Refining a minibinder against cyclin-G-associated kinase

The target is the phosphatase tensin-type domain of human cyclin-G-associated kinase.

Target sequence: SVANYAKGDLDISYITSRIAVMSFPAEGVESALKNNIEDVRLFLDSKHPGHYAVYNLSPRTYRPSRFHNRVSECGWAARRAPHLHTLYNICRNMHAWLRQDHKNVCVVHCMDGRAASAVAVCSFLCFCRLFSTAEAAVYMFSMKRCPPGIWPSHKRYIEYMCDMVAEE

Starting binder sequence: MKPYILTDAEIEKVAELYRDEFDADEVTVTQDDDGIVTITMRFRPNGSSSGDMPSITVRRRARPIAQYR

The predicted pose of the binder on its target:
Amino acid sequence: SVANYAKGDLDISYITSRIAVMSFPAEGVESALKNNIEDVRLFLDSKHPGHYAVYNLSPRTYRPSRFHNRVSECGWAARRAPHLHTLYNICRNMHAWLRQDHKNVCVVHCMDGRAASAVAVCSFLCFCRLFSTAEAAVYMFSMKRCPPGIWPSHKRYIEYMCDMVAEE
Amino acid sequence: MKPYILTDAEIEKVAELYRDEFDADEVTVTQDDDGIVTITMRFRPNGSSSGDMPSITVRRRARPIAQYR
Repeated sequence: SVANYAKGDLDISYITSRIAVMSFPAEGVESALKNNIEDVRLFLDSKHPGHYAVYNLSPRTYRPSRFHNRVSECGWAARRAPHLHTLYNICRNMHAWLRQDHKNVCVVHCMDGRAASAVAVCSFLCFCRLFSTAEAAVYMFSMKRCPPGIWPSHKRYIEYMCDMVAEE
Repeated sequence: MKPYILTDAEIEKVAELYRDEFDADEVTVTQDDDGIVTITMRFRPNGSSSGDMPSITVRRRARPIAQYR
């Protein structure tokens, strides 16, 4: 069956060489279909030992020691648009981490790794001035992972981020 | 303020940056007289050489290369 992959098939996509997006890392029987938190930890520890930070955009939590206490609880509910201030602070945090060491990687997740993750990552691509429009950033996200299904209000927040840094 | 104009060597480094960051198959970088840089990244689907090759184009103001990290 197409649905039954080898155990090493994690739901994680690299949007850039140092920014990855994944679905929620679950525990127990819930993890049987998608990401198991221990499998994610083993993968990340193998690929980026000591050099990854996790950004949890979901309303659910897990013990941060699972990822060596490098977990930011950036909480907004998937049904609510984030405040622009909150989005800006996430981008600043990600930028600071990436600037600390060239090996550092940001791993972003919400529940399904789609809309909320896309807003955060696309906003960051504009924040760091790799992209200048929301449309291009969202297209990159779509190519690297999946069409995120974002609302027009989500797109407007990404556009605000792009416009804010362009005024510099 | 006058726009920053990339040298040929800086243009090559910008192309390399976008190629490496996004794993693009082809990257072209051009710059107009106003200092606006156009970066086009192209991606080849696995096993396909016919049909469209998806691309993403970014336009932005040029900056010194040290600021792209």

All structures and binding outcomes here are computed predictions, not measurements.

The first design combines Y18I, M41Y and R60Y. Judged against the starting binder, these swaps confer greatly diminished predicted binding. Originally, binder Y18 and R60 hydrogen-bond to the backbone of target L130 and R129, respectively, while binder M41 rests against target F131 and M140. The variant cannot be placed reliably, so its contacts cannot show which swap is responsible.

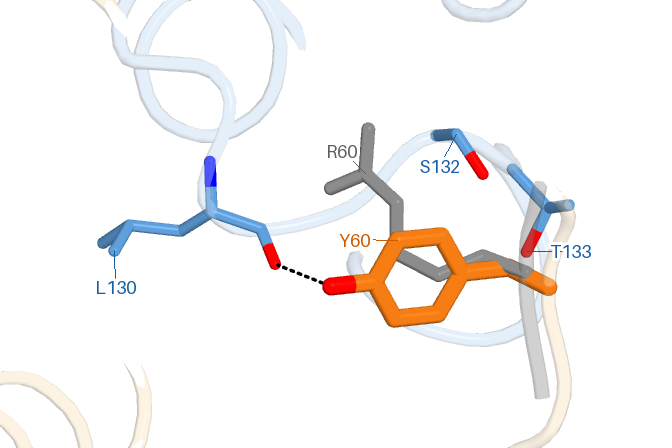
R60Y near target L130, S132 and T133, with the earlier binder overlaid on the new pose, the old side chain gray, the new one orange and target residues blue. Here and below, any dashes link polar atoms that lie close in one sampled model; the text goes by what most predictions agree on, which may be fewer bonds.

Relative to the running best, still the starting binder, I56V with R60W is predicted to make a poorer binder. In the binder's third strand, V56 keeps isoleucine's contacts with target F131, Y139, M140 and M143. Binder W60, however, loses arginine's hydrogen bond and packing with target R129, which may contribute to the decline.

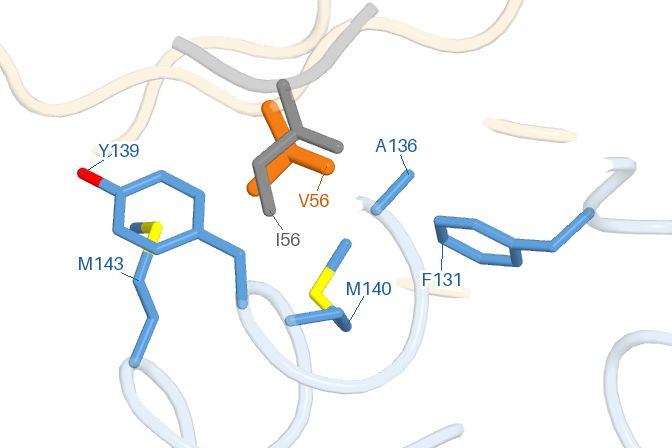
I56V beside target F131, A136, Y139, M140 and M143.

When Y18L and V58I are applied, binding is expected to weaken sharply. No dependable pose emerges. In the running best, helix residue Y18 meets target L130, and strand residue V58 meets target F131. Leucine lacks tyrosine's hydrogen-bonding hydroxyl and isoleucine needs more room than valine, so either swap could matter.

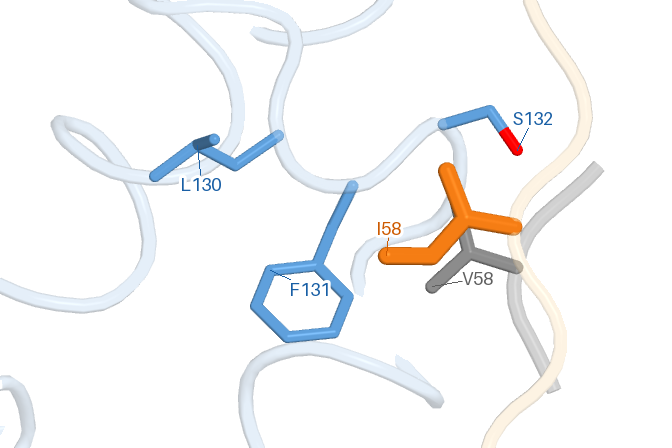
V58I beside target L130, F131 and S132.

With D23W, V58M and R60W, the binder is predicted to be far poorer than the running best. Its loop residue W23 reaches target Y5, Y14 and S17, and its W60 lies against target R129, F131 and S132. Binder M58 still touches target F131, but binder I56 loses that partner and binder M41 loses target M140. The added bulk may buy peripheral contacts at the expense of central packing.

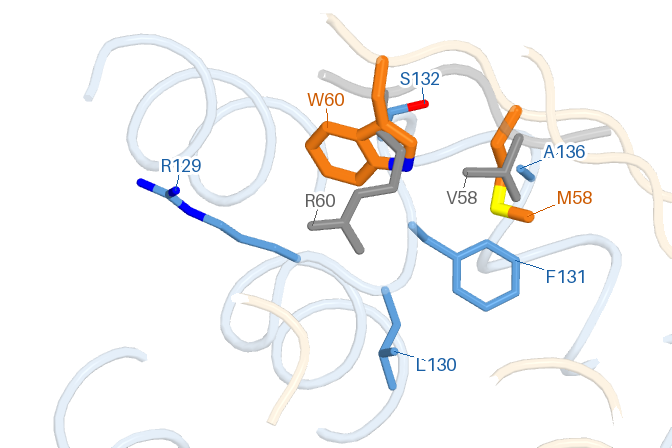
R60W and V58M beside target R129, L130, F131, S132 and A136.

The variant carrying I56V and R60L is compared with the running best, and its predicted binding is judged about equivalent. Binder V56 again keeps its partners, while L60 only grazes target R129 through S132. This design differs from the I56V and R60W variant only at position 60, so leucine appears better tolerated there than tryptophan. The starting binder remains the running best.

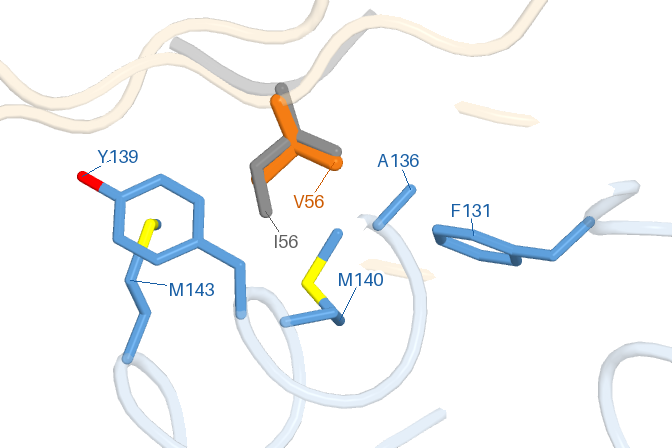
I56V among target F131, Y139, M140 and M143.

Judged against the running best, F43Y with T57Y confers greatly diminished predicted binding. In the binder's second strand, Y43 keeps target M143 but exchanges M140 for K144. Binder Y57, like threonine before it, only brushes target A136. These modest shifts do not explain so large a drop.

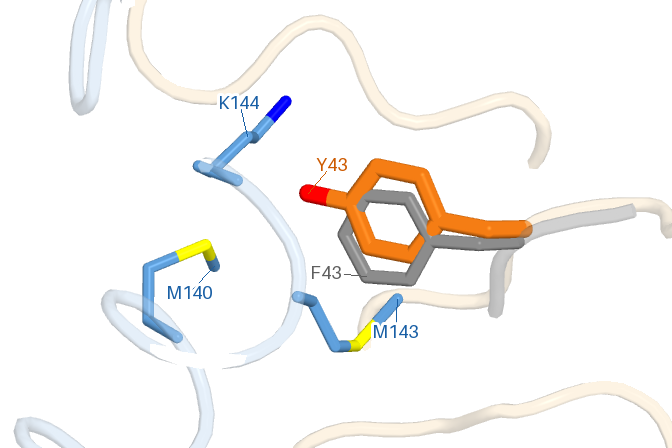
F43Y beside target M140, M143 and K144.

Relative to the running best, E21F with R60L is predicted to make a slightly better binder. On the binder's helix, F21 gives up glutamate's side-chain hydrogen bond to target S17, keeps the backbone one, and settles against target T16, R18 and L130. Binder L60 trades target R129 for L130, F131 and S132. Both swaps plausibly extend the nonpolar cover around target L130, and both are carried forward.

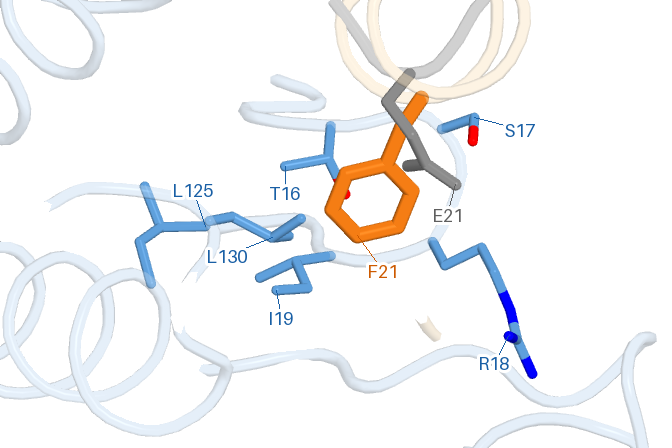
E21F beside target T16, S17, R18 and L130.

When F21S, D23E and V58Y are applied, binding is expected to weaken greatly. The binder adopts a different pose: its S21 meets target R60, its Y58 leaves target F131 for M111 and D112, and its E23 has no consistent partner. Removing one ring and crowding in another may make the original site untenable.

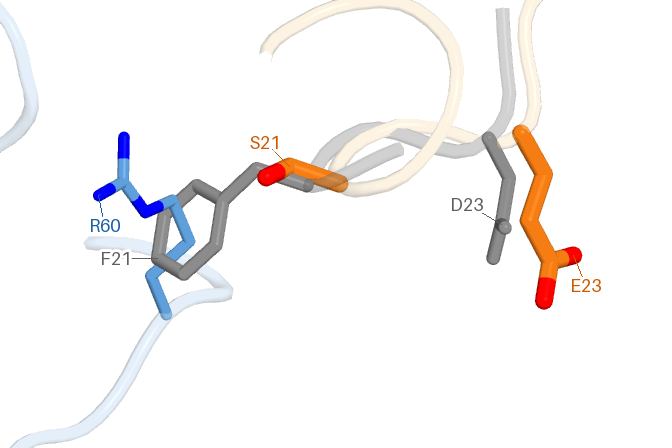
F21S and D23E with target R60, the earlier binder overlaid on the new pose.

With S55P, I56V and L60E, all in the third strand, the binder is predicted to be poorer than the running best. Its P55 still only skims target Y139, and its V56 retains isoleucine's partners. Binder E60 loses leucine's packing against target L130, F131 and S132. A charge may suit that largely nonpolar patch poorly, though proline could also strain the strand.

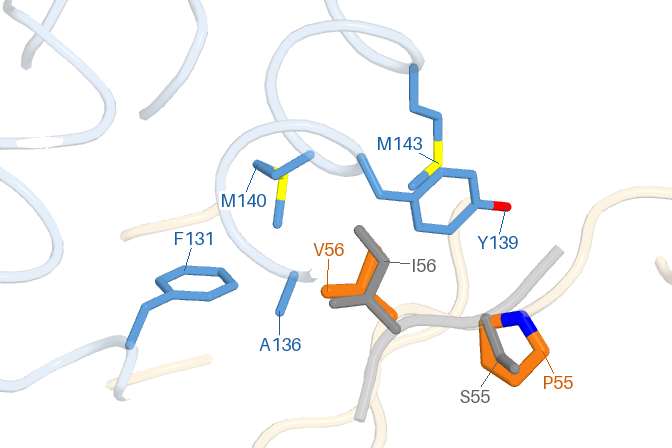
I56V and S55P beside target F131, Y139, M140 and M143.

The variant carrying F21N and F22S is compared with the running best, and its predicted binding is judged far worse. Before the swaps, binder F21 covers target T16, R18 and L130, while F22 nestles among target T16, L125, L130, F131 and M140. Afterward, the pose is uncertain. Two small polar side chains probably cannot replace so much hydrophobic surface.

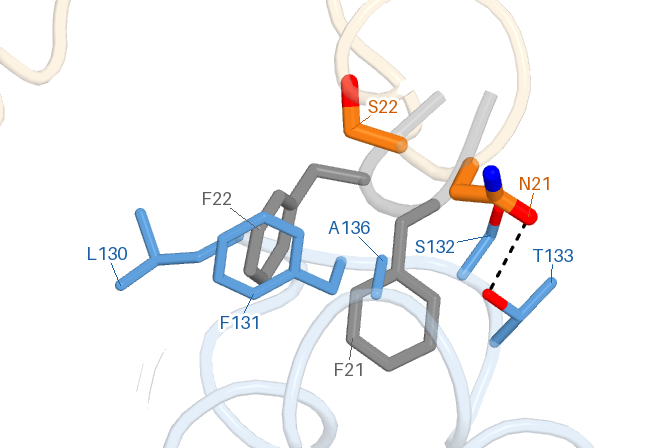
F21N and F22S near target L130, F131 and S132, the earlier binder overlaid on the new pose.

Judged against the running best, I56Q, V58M and R69Q confer greatly diminished predicted binding. No trustworthy pose results. R69Q removes a binder charge near the similarly charged target R99, but I56Q puts a polar amide where isoleucine met aromatic rings and methionines. That mismatch is a plausible cause, as is the longer side chain at binder position 58.

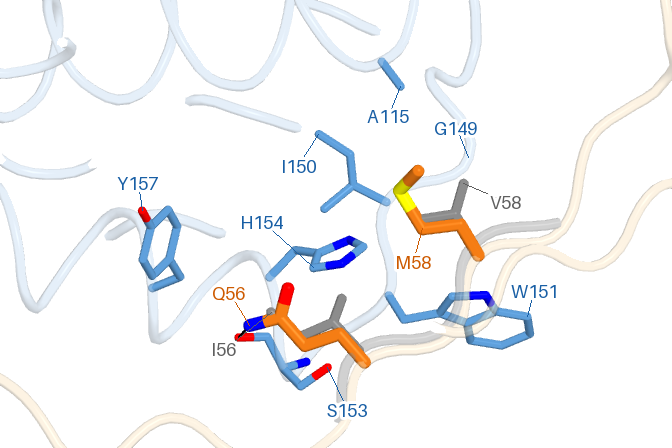
I56Q and V58M near target I150, W151, H154 and Y157, the earlier binder overlaid on the new pose.

Relative to the running best, F21T, F43M and V58L are predicted to make a far poorer binder. They remove the rings facing target L130 and M143 and reshape a side chain facing target F131. The new complex is too uncertain to separate their effects.

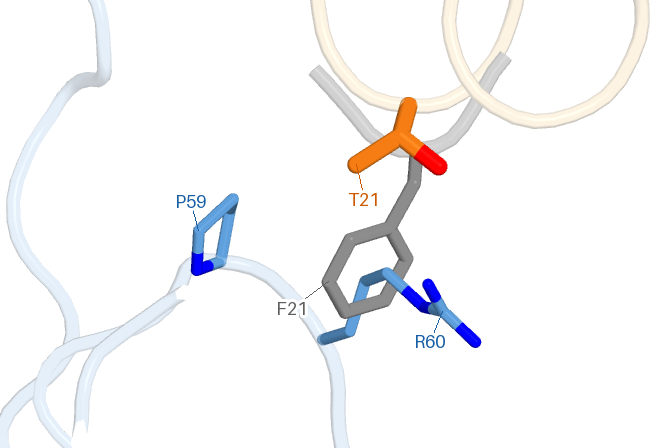
F21T near target P59 and R60, the earlier binder overlaid on the new pose.

When F43Y, P54R and Q67E are applied, binding is expected to strengthen. In the binder's third strand, R54 leans on target M143, which proline only brushed. Binder Y43 keeps target M143 and K144 but lets go of M140. Binder E67 has no lasting contact, although nearby R69 no longer sits by target R99. Added packing and less repulsion may both help, but no swap is isolated. All three are carried forward.

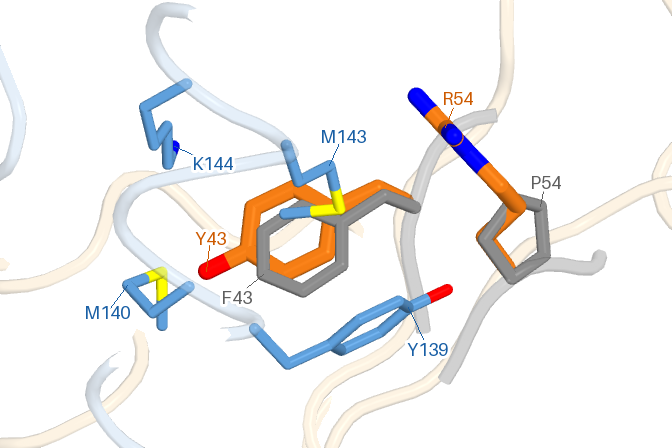
F43Y and P54R beside target Y139, M140, M143 and K144.

With Y43F and I56V, the binder is predicted to be on par with the running best. Its F43 regains target M140, its V56 keeps the same neighbors, and its E67 forms a salt bridge with target R129, without net benefit. Either ring seems acceptable at position 43, which casts suspicion on T57Y in the earlier pairing with F43Y. Neither swap is kept.

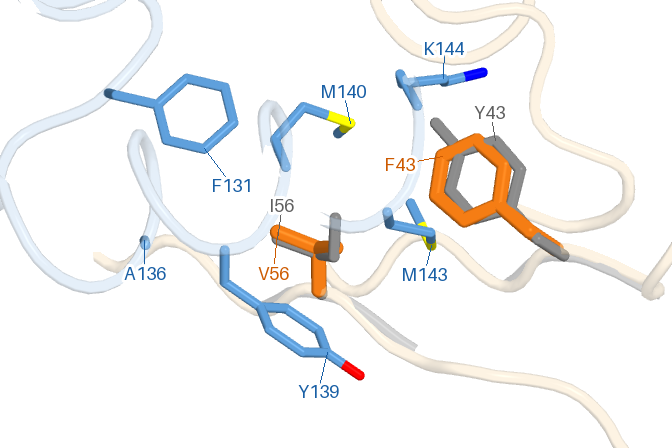
I56V and Y43F beside target F131, Y139, M140, M143 and K144.

The variant carrying I56V and Y68W is compared with the running best, and its predicted binding is judged slightly better. Binder V56 preserves isoleucine's contacts, and neither ring at loop position 68 engages the target consistently. Binder D23 now rests against target S17, but the contacts offer no clear reason for the gain. Both swaps are carried forward.

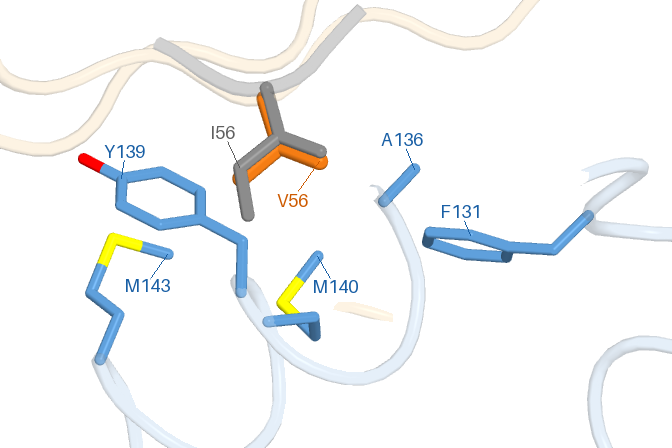
I56V beside target F131, A136, Y139, M140 and M143.

Judged against the running best, D23M with S55E confers essentially no change in predicted binding. Binder M23 adds target Y14 and T16 to aspartate's contact with S17, while binder E55 hardly reaches target Y139. Extra contact at this edge seems to count for little, and the running best stands.

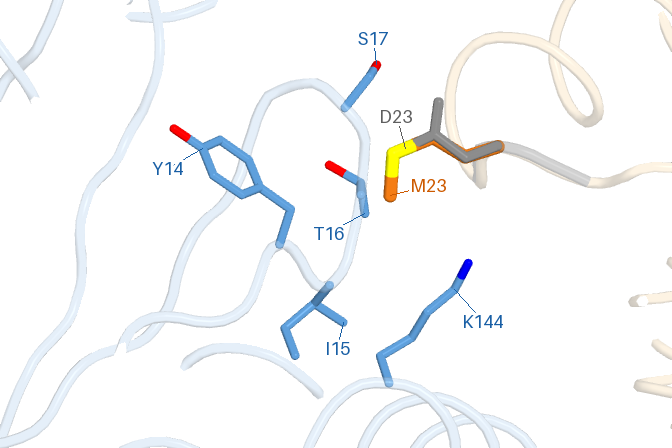
D23M beside target Y14, T16, S17 and K144.

Relative to the running best, R54Y, L60F and R63Q are predicted to make a far poorer binder. Binder Y54 keeps target M143 and F60 adds target R129, but loop residue Q63 loses arginine's packing and hydrogen bond to the R129 backbone. Binder M41 and Y43 also lose target F131 and M143, respectively. The lost bond, or new rings disturbing their neighbors, could be responsible.

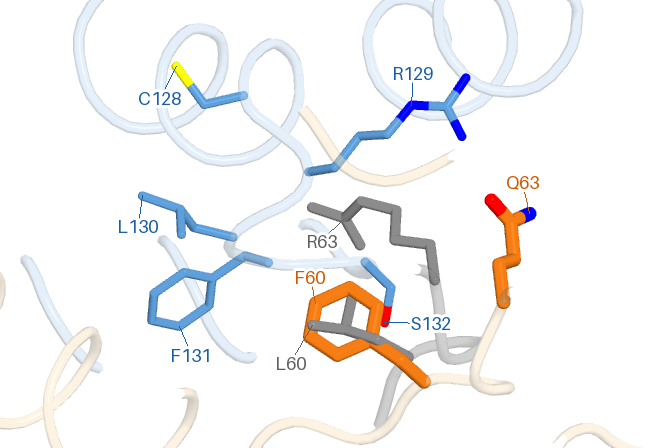
L60F and R63Q beside target R129, L130, F131 and S132.

The overall best design carries E21F, F43Y, P54R, I56V, R60L, Q67E and Y68W. It is predicted to bind far better than the starting binder, with a confidently modelled interface.

Final binder sequence: MKPYILTDAEIEKVAELYRDFFDADEVTVTQDDDGIVTITMRYRPNGSSSGDMRSVTVRLRARPIAEWR

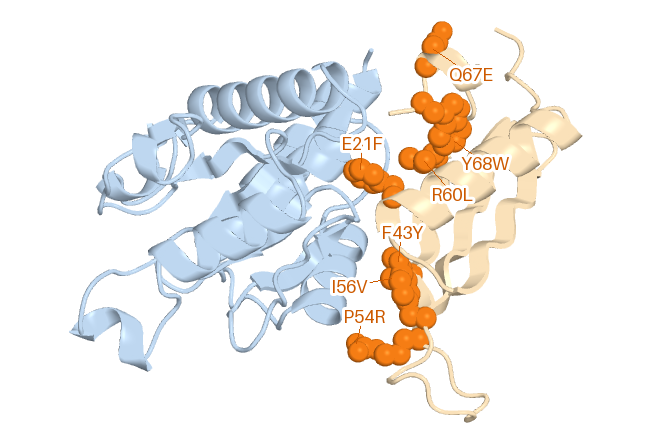
The final complex, with the target pale blue, the binder pale orange and side chains that differ from the start as orange spheres.

The predictions favor a continuous nonpolar cover over target L130, F131, M140 and M143. On the binder's helix, that means aromatic Y18, F21 and F22, with Y18 also hydrogen-bonding to the target backbone. On its strands, it means M41, phenylalanine or tyrosine at 43, valine or isoleucine at 56, valine at 58 and leucine at 60. At the rim, the favored design has R54 against target M143 and R63 bonded to the backbone of target R129.

The predictions disfavor designs that strip the helix of its rings, or that place glutamine at 56, tyrosine at 57, larger residues at 58, or glutamate or an aromatic ring at 60. Because the swaps come in groups, most of these preferences are inferences. Overall, preserving the central packing appears to matter more than adding contacts around it.